# Nanobody variants against small ribosomal subunit protein bS6

The target is small ribosomal subunit protein bS6 from Gammaproteobacteria.

Target sequence: MRHYEIVFMVHPDQSEQVPGMIERYTGILTQDGGTIHRLEDWGRRQLAYPINKLHKAHYVLVNVEATAEAVEELETAFRFNDVVLRNLVMRTKDAVTEQSPMAKEERREKRDEKPFEKPAEKPVAAVEETAAPAPVEEGDK

Starting nanobody, numbered sequentially along the chain: QLQLVESGGGLVQAGGSMRLSCAASRNIITYILGWHRQAPGKQRELVAKIFSGRTEYADSVKGRFTISRDNTKNTVYLQMNSLKVEDTAVYYCAARNVFERPLYWGQGTQVTVSS

Folding the sequences together gives this model.
Amino acid sequence: MRHYEIVFMVHPDQSEQVPGMIERYTGILTQDGGTIHRLEDWGRRQLAYPINKLHKAHYVLVNVEATAEAVEELETAFRFNDVVLRNLVMRTKDAVTEQSPMAKEERREKRDEKPFEKPAEKPVAAVEETAAPAPVEEGDK
Amino acid sequence: QLQLVESGGGLVQAGGSMRLSCAASRNIITYILGWHRQAPGKQRELVAKIFSGRTEYADSVKGRFTISRDNTKNTVYLQMNSLKVEDTAVYYCAARNVFERPLYWGQGTQVTVSS
């Protein structure tokens, strides 16, 4: 088994699917005895430049110890899932278990002091700021 | 676009310590952040980088320098200990979104280590 850090980016209109994706993808990673060392759902974040005309995307970070075969299966699953816009799989030397500083902020922000009521599908939330000039994104939802 | 502003540089005696700061104009969680330096007459070199809490260091600074960040303040730090005269350089903050190509640079801050 080897240590990996995996980042994937989900279409912002599909944020409601992310919990199910996490469950499915961590299942792939753990089915051969892999261990999830860190899982952080970073939520929707402003893009610096538009990707496919999108100004936001939903980011997820996973650190895992898994077989190369399990990781290859995950990469294949990413390729067949159109709502996963980008992914990056990096090998790491050691297990990464410590929560990032953002994990504390993310819990406070992402699980919402306010109800998550309207996805950004209608123009409001996605259009609040353009990604290209790098305005604030954090407070939008 | 992302703006970066360095601070904390100056003059320090060899063996001393100094902390550089880099403030970002927006949230930096999805960015690979780093410090580079350029001594007079030399090429700019990577000193340290950080993403997701994982760090990498140039061999010349391992054990002496520590990169860290505070995402709630949109700030990245470089703690420099056991400074040597050869650490004298302009230090630049750099950032790149993990999925994108553009690399953003700060204006640089001078660090001068005197013997």

All structures and outcomes here are computed predictions, and none has been tested experimentally.

## 1. Glutamate 100 to methionine

Mutating the binder's glutamate 100 to methionine, in CDR3, gives a large predicted loss against the starting design, which remains the parent. Glu100 rests against target Tyr49, whereas the mutant cannot be placed reliably on the target. Methionine has a similar reach but no charge, so the carboxylate may matter, although this contact alone does not explain why.

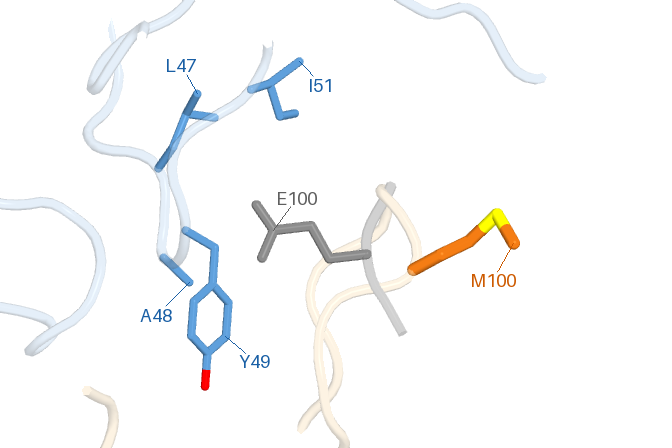
Glutamate 100 to methionine is overlaid on the parent's pose, with the old side chain gray, the new one orange and target residues, including Ala48 and Tyr49, blue. These views use one predicted model apiece and draw its polar contacts as dashes; only those that persist from model to model count as bonds in the text.

## 2. Asparagine 27 to aspartate, proline 102 to alanine

With asparagine 27 to aspartate in CDR1 and proline 102 to alanine in CDR3, the candidate ranks far better and becomes the parent. Asn27 only grazes target Arg45 and Met102, while the similarly sized but negative Asp27 forms a salt bridge with Arg45. Pro102 lies against target Tyr49, but Ala102 has no lasting contact, and the binder shifts. The salt bridge is a plausible cause, though this candidate cannot separate the mutations.

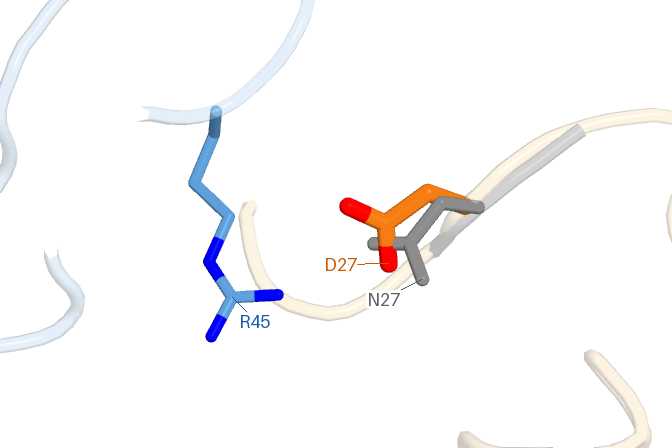
Asparagine 27 to aspartate appears beside target Arg45, with the old binder overlaid on the new pose.

## 3. Aspartate 27 to asparagine

Returning aspartate 27 to asparagine ranks far worse than the parent. The neutral amide cannot form the salt bridge with target Arg45, and no dependable binding pose emerges. Because Ala102 is still present, this isolates the value of Asp27, probably through its charge.

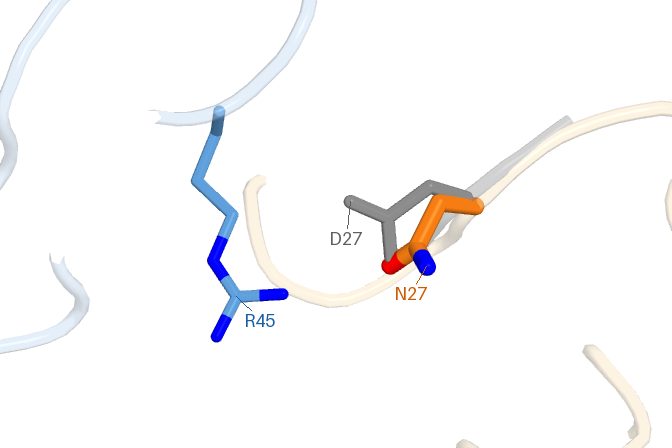
Aspartate 27 to asparagine is shown on the parent's pose with target Arg45.

## 4. Phenylalanine 51 to asparagine, arginine 96 to methionine

Combining phenylalanine 51 to asparagine in CDR2 with arginine 96 to methionine in CDR3 is predicted to be very harmful. Phe51 sits against target Glu5, Val7 and Trp42, while binder Arg96 has no consistent partner on the target. The mutant's placement is uncertain. A small polar amide would likely cover this largely nonpolar patch of strands poorly, but either mutation could be responsible.

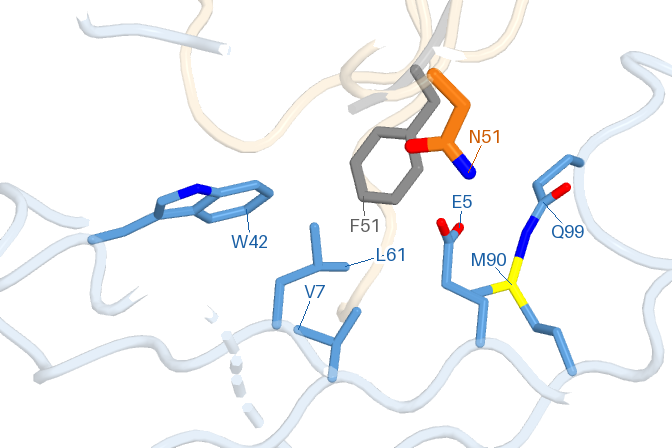
Phenylalanine 51 to asparagine is overlaid on the parent's pose near target Glu5, Val7 and Trp42.

## 5. Arginine 26 to tryptophan, valine 98 to glycine

With arginine 26 to tryptophan in CDR1 and valine 98 to glycine in CDR3, the modelled interface deteriorates sharply. Arg26 brushes target Gln46, Leu47 and Ala48, and Trp26 brushes only Ala48. Gly98 loses valine's faint contact with target Leu88. The binder moves, bringing its Phe51 against target Met90. Such small contact changes hardly explain the outcome, though tryptophan's bulk or glycine's flexibility might disturb the loops.

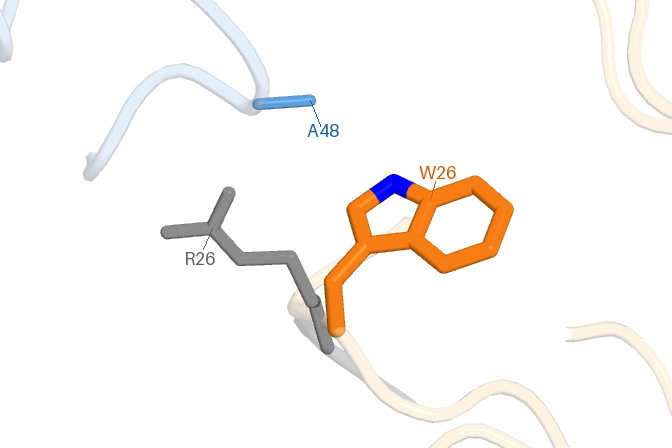
Arginine 26 to tryptophan is shown in the new pose with target Ala48.

## 6. Lysine 49 to histidine, arginine 54 to lysine

The CDR2 mutations lysine 49 to histidine and arginine 54 to lysine together rank far worse. Lys49 has no stable target contact, but Arg54 lies against target Glu5 and forms a salt bridge with it. The candidate has no reliable pose. Lysine keeps the charge yet lacks arginine's reach and broad hydrogen-bonding group, which may matter here, although His49 could also contribute.

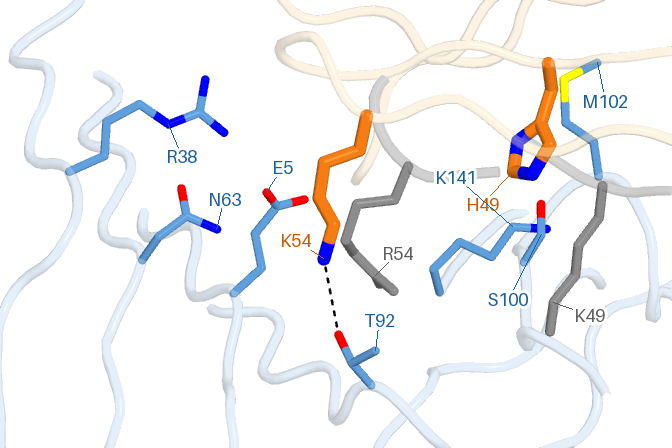
Arginine 54 to lysine and lysine 49 to histidine appear with target residues including Glu5, Arg38 and Thr92.

## 7. Lysine 49 to alanine, serine 52 to valine

Pairing lysine 49 to alanine with serine 52 to valine, both in CDR2, brings a large predicted loss. Ser52 hydrogen-bonds to target Glu5 and Arg38, makes a backbone hydrogen bond with Arg38, and touches Leu61. Lys49 has no regular target partner. The mutant cannot be positioned with confidence. Replacing serine's hydroxyl with a branched nonpolar group is a likely cause, but the pairing leaves this unproven.

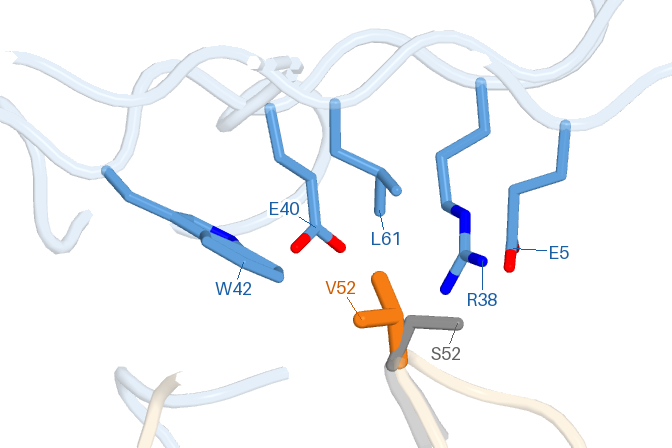
Serine 52 to valine is overlaid on the parent's pose near target Glu5, Arg38 and Leu61.

## 8. Arginine 54 to isoleucine, alanine 102 to glutamate

A candidate carrying arginine 54 to isoleucine and alanine 102 to glutamate ranks far worse. Its pose is unresolved. Isoleucine cannot reproduce the salt bridge to target Glu5, and Glu102 adds charge where alanine makes no lasting target contact. The missing bridge may be to blame, though the effects are not separated.

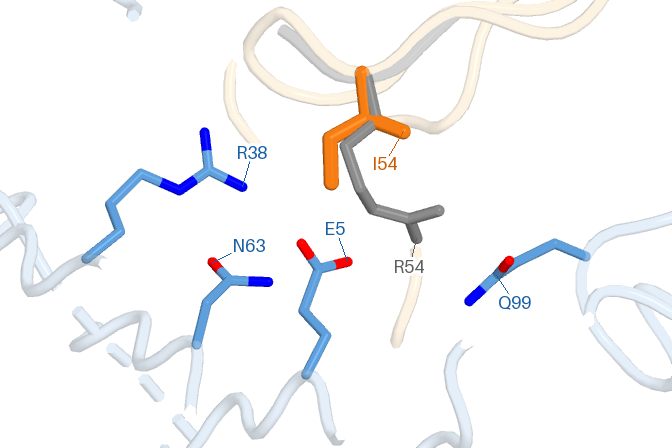
Arginine 54 to isoleucine is shown on the parent's pose near target Glu5, Arg38 and Asn63.

## 9. Serine 52 to tyrosine

On its own, serine 52 to tyrosine is predicted to be very harmful. Serine's hydrogen bonds with target Glu5 and Arg38 give way to an uncertain placement. Tyrosine also has a hydroxyl, but carries it beyond a large ring, probably too far out to serve the same partners.

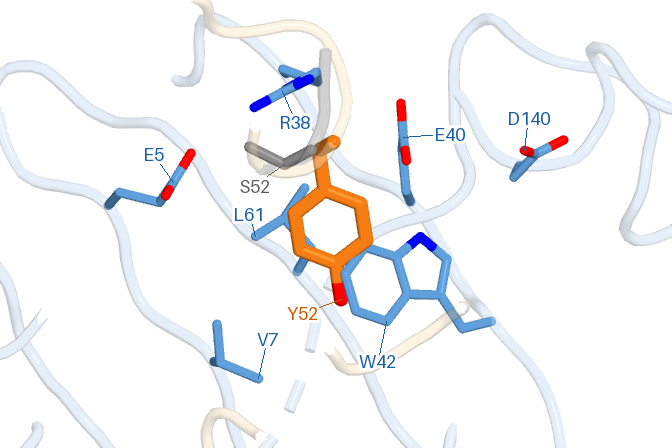
Serine 52 to tyrosine is overlaid on the parent's pose near target Glu5, Arg38, Trp42 and Leu61.

## 10. Serine 52 to arginine

Changing serine 52 to arginine produces a large predicted loss, and the model finds no convincing pose. Arginine could in principle pair with target Glu5, but it also brings bulk and positive charge toward target Arg38. Together with the valine and tyrosine candidates, this suggests that the site suits a small polar side chain.

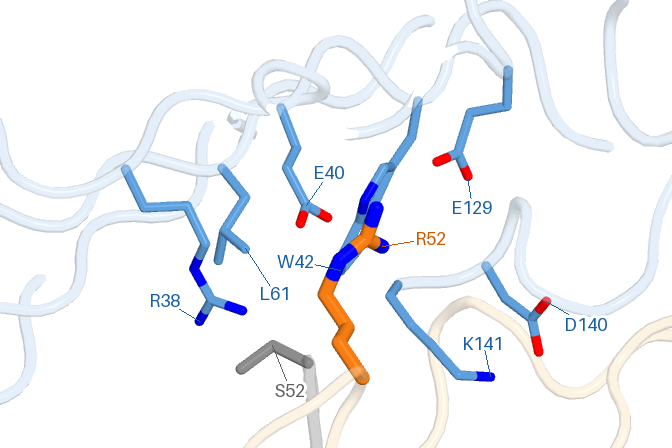
Serine 52 to arginine is shown on the parent's pose near target Arg38, Glu40, Trp42 and Leu61.

## 11. Arginine 54 to tyrosine

With arginine 54 to tyrosine, the modelled interface deteriorates greatly. The salt bridge to target Glu5 disappears, and Tyr54 finds no steady partner. In the shifted pose, binder Ser52 leaves target Leu61, while binder Asn97 hydrogen-bonds to target Tyr59 and binder Tyr104 meets target Tyr49. These additions apparently cannot make up for the lost charge pair.

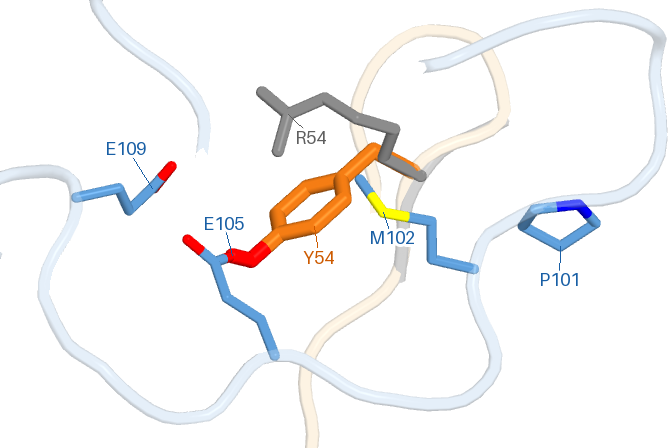
Arginine 54 to tyrosine appears in the new pose with target Pro101, Met102, Glu105 and Glu109.

## 12. Glutamate 56 to glutamine

Mutating glutamate 56 to glutamine in CDR2 is predicted to be harmless, ranking about level with the parent, which is kept. Neither side chain engages the target consistently, so this charge seems dispensable. The pose does shift, and binder Arg54 loses its packing against target Glu5 without evident cost.

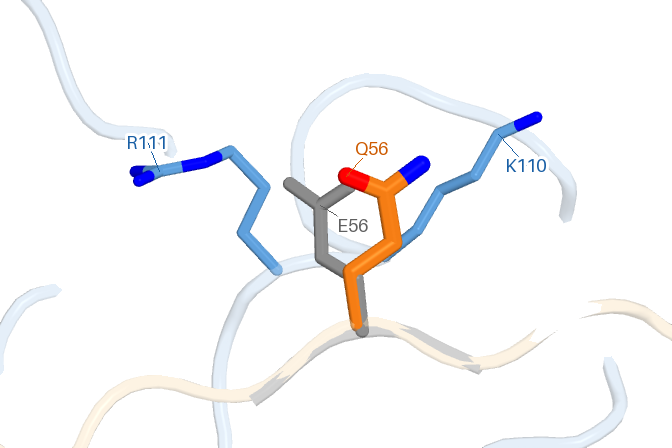
Glutamate 56 to glutamine is shown in the new pose with target Lys110 and Arg111.

## 13. Phenylalanine 99 to tyrosine

The CDR3 mutation phenylalanine 99 to tyrosine ranks far worse. Phe99 nestles among Val7, Met9, Tyr59, Arg86, Asn87 and Leu88 on the target's strands, whereas the mutant has no trustworthy pose. Tyrosine adds only a hydroxyl, suggesting that this largely hydrophobic site lacks either room or a hydrogen-bond partner for it.

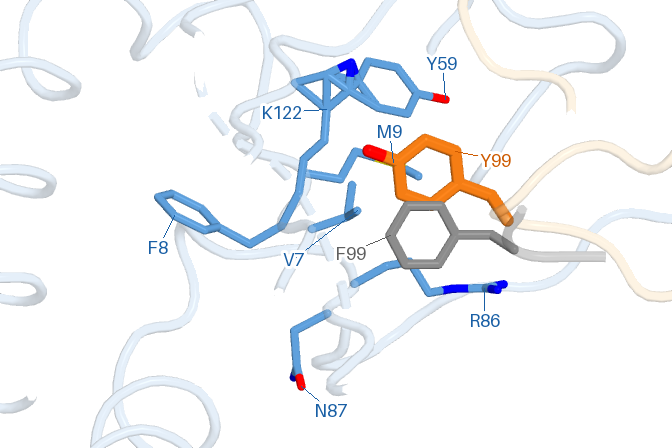
Phenylalanine 99 to tyrosine is overlaid on the parent's pose near target Val7, Met9, Tyr59 and Arg86.

## 14. Isoleucine 29 to tyrosine, arginine 96 to asparagine

Together, isoleucine 29 to tyrosine in CDR1 and arginine 96 to asparagine in CDR3 give a large predicted loss. Ile29 leans on target Trp42 and Arg45, while binder Arg96 makes no persistent target contact. The candidate cannot be placed reliably. Tyrosine may be too bulky here, or Arg96 may support the binder's own loop.

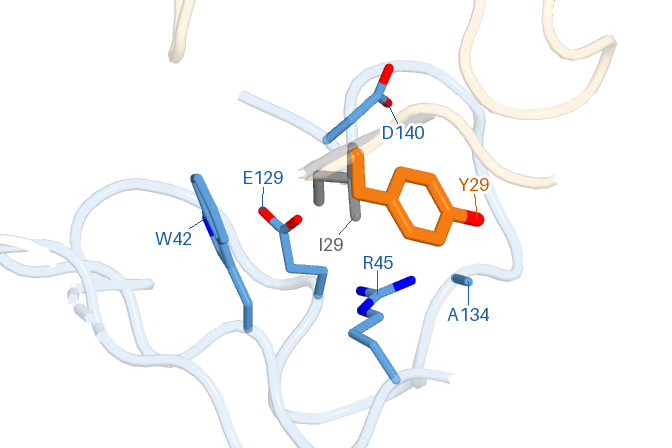
Isoleucine 29 to tyrosine is shown on the parent's pose near target Trp42 and Arg45.

## 15. Asparagine 97 to glutamate

With asparagine 97 to glutamate in CDR3, the modelled interface improves greatly, and this candidate becomes the parent. Asn97 has no stable target contact. In the adjusted pose, Glu97 rests against target Ala48 and hydrogen-bonds to Tyr59. The longer side chain probably spans the gap, and its carboxylate is a good acceptor for a tyrosine hydroxyl.

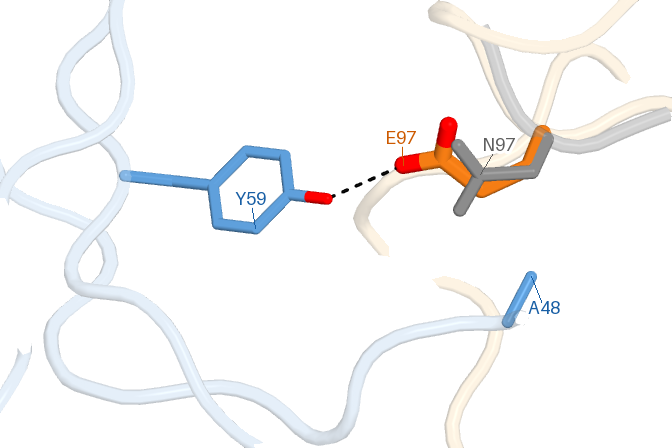
Asparagine 97 to glutamate appears in the new pose with target Ala48 and Tyr59.

## 16. Phenylalanine 51 to leucine

Changing phenylalanine 51 to leucine ranks worse than the new parent. Leu51 keeps contact with target Trp42 but trades Glu5 and Val7 for Leu61. As the binder shifts, its Ser52 loses the hydrogen bonds to target Glu5 and Arg38 and bonds to Glu40 instead. Hydrophobicity alone seems insufficient, and the flat ring may help hold the neighbouring serine in place.

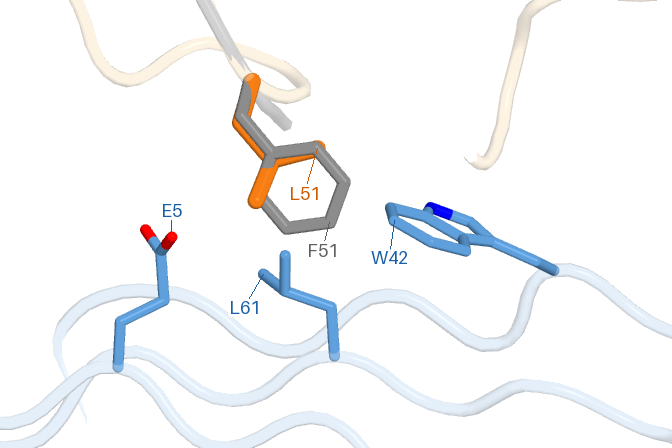
Phenylalanine 51 to leucine is shown in the new pose with target Glu5, Trp42 and Leu61.

## 17. Isoleucine 29 to glutamate

The mutation isoleucine 29 to glutamate is predicted to be very harmful. Ile29 lies against target Trp42, Arg45 and Met102. Glu29 keeps Met102 and forms a salt bridge with Arg45, but leaves Trp42, and binder Asp27 loses its own bridge to Arg45.

The shifted binder also loses the contacts of its Arg26 with target Gln46 and its Glu97 with target Ala48. Its Phe51, Phe99 and Tyr104 gain contacts with target Met90, Phe8 and Tyr49, respectively. The added acid appears to compete for an arginine that is already paired, while giving up hydrophobic packing.

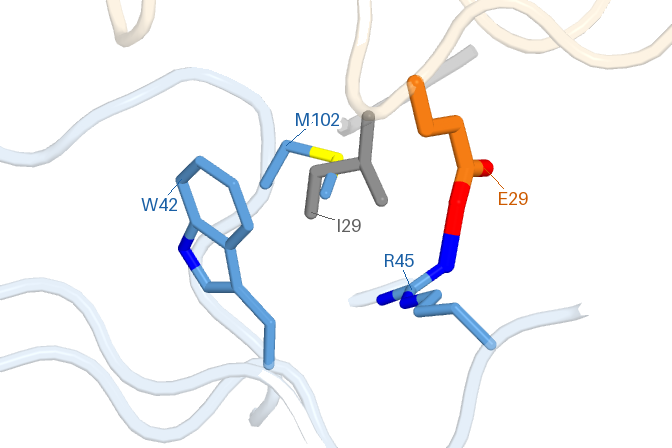
Isoleucine 29 to glutamate appears with target Trp42, Arg45 and Met102.

## The best-ranked design

Candidate 15 is the best overall and ranks far better than the start. It carries asparagine 27 to aspartate, asparagine 97 to glutamate and proline 102 to alanine, and its interface is predicted with confidence.

Final sequence: QLQLVESGGGLVQAGGSMRLSCAASRDIITYILGWHRQAPGKQRELVAKIFSGRTEYADSVKGRFTISRDNTKNTVYLQMNSLKVEDTAVYYCAAREVFERALYWGQGTQVTVSS

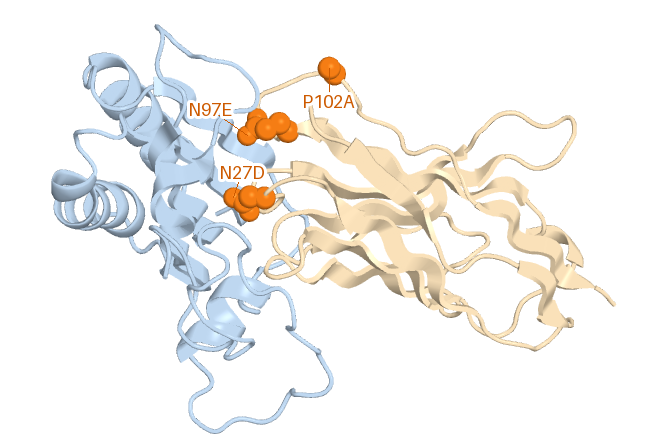
The final complex shows the target in pale blue and the binder in pale orange, with side chains that differ from the start as orange spheres.

## What this target wants from a binder

The predictions favor hydrophobic cover over the target's strands. Binder Phe99 occupies the site around target Val7, Met9 and Leu88, and binder Phe51 covers target Val7 and Trp42. The compact binder residues Ile29 and Thr30 lie against target Trp42 and Arg45, although Thr30 is never varied.

Around this core, they favor matched polar partners: aspartate at 27 for target Arg45, serine at 52 for target Glu5 and Arg38, arginine at 54 for target Glu5, and glutamate at 97 for target Tyr59. Glutamate is also preferred to methionine at 100, beside target Tyr49, while position 56 tolerates glutamine.

The predictions argue against removing the charge at binder positions 27 or 54, enlarging Ser52, or placing a competing acid at 29. Even conservative replacements of the phenylalanines, leucine at 51 or tyrosine at 99, are disfavored.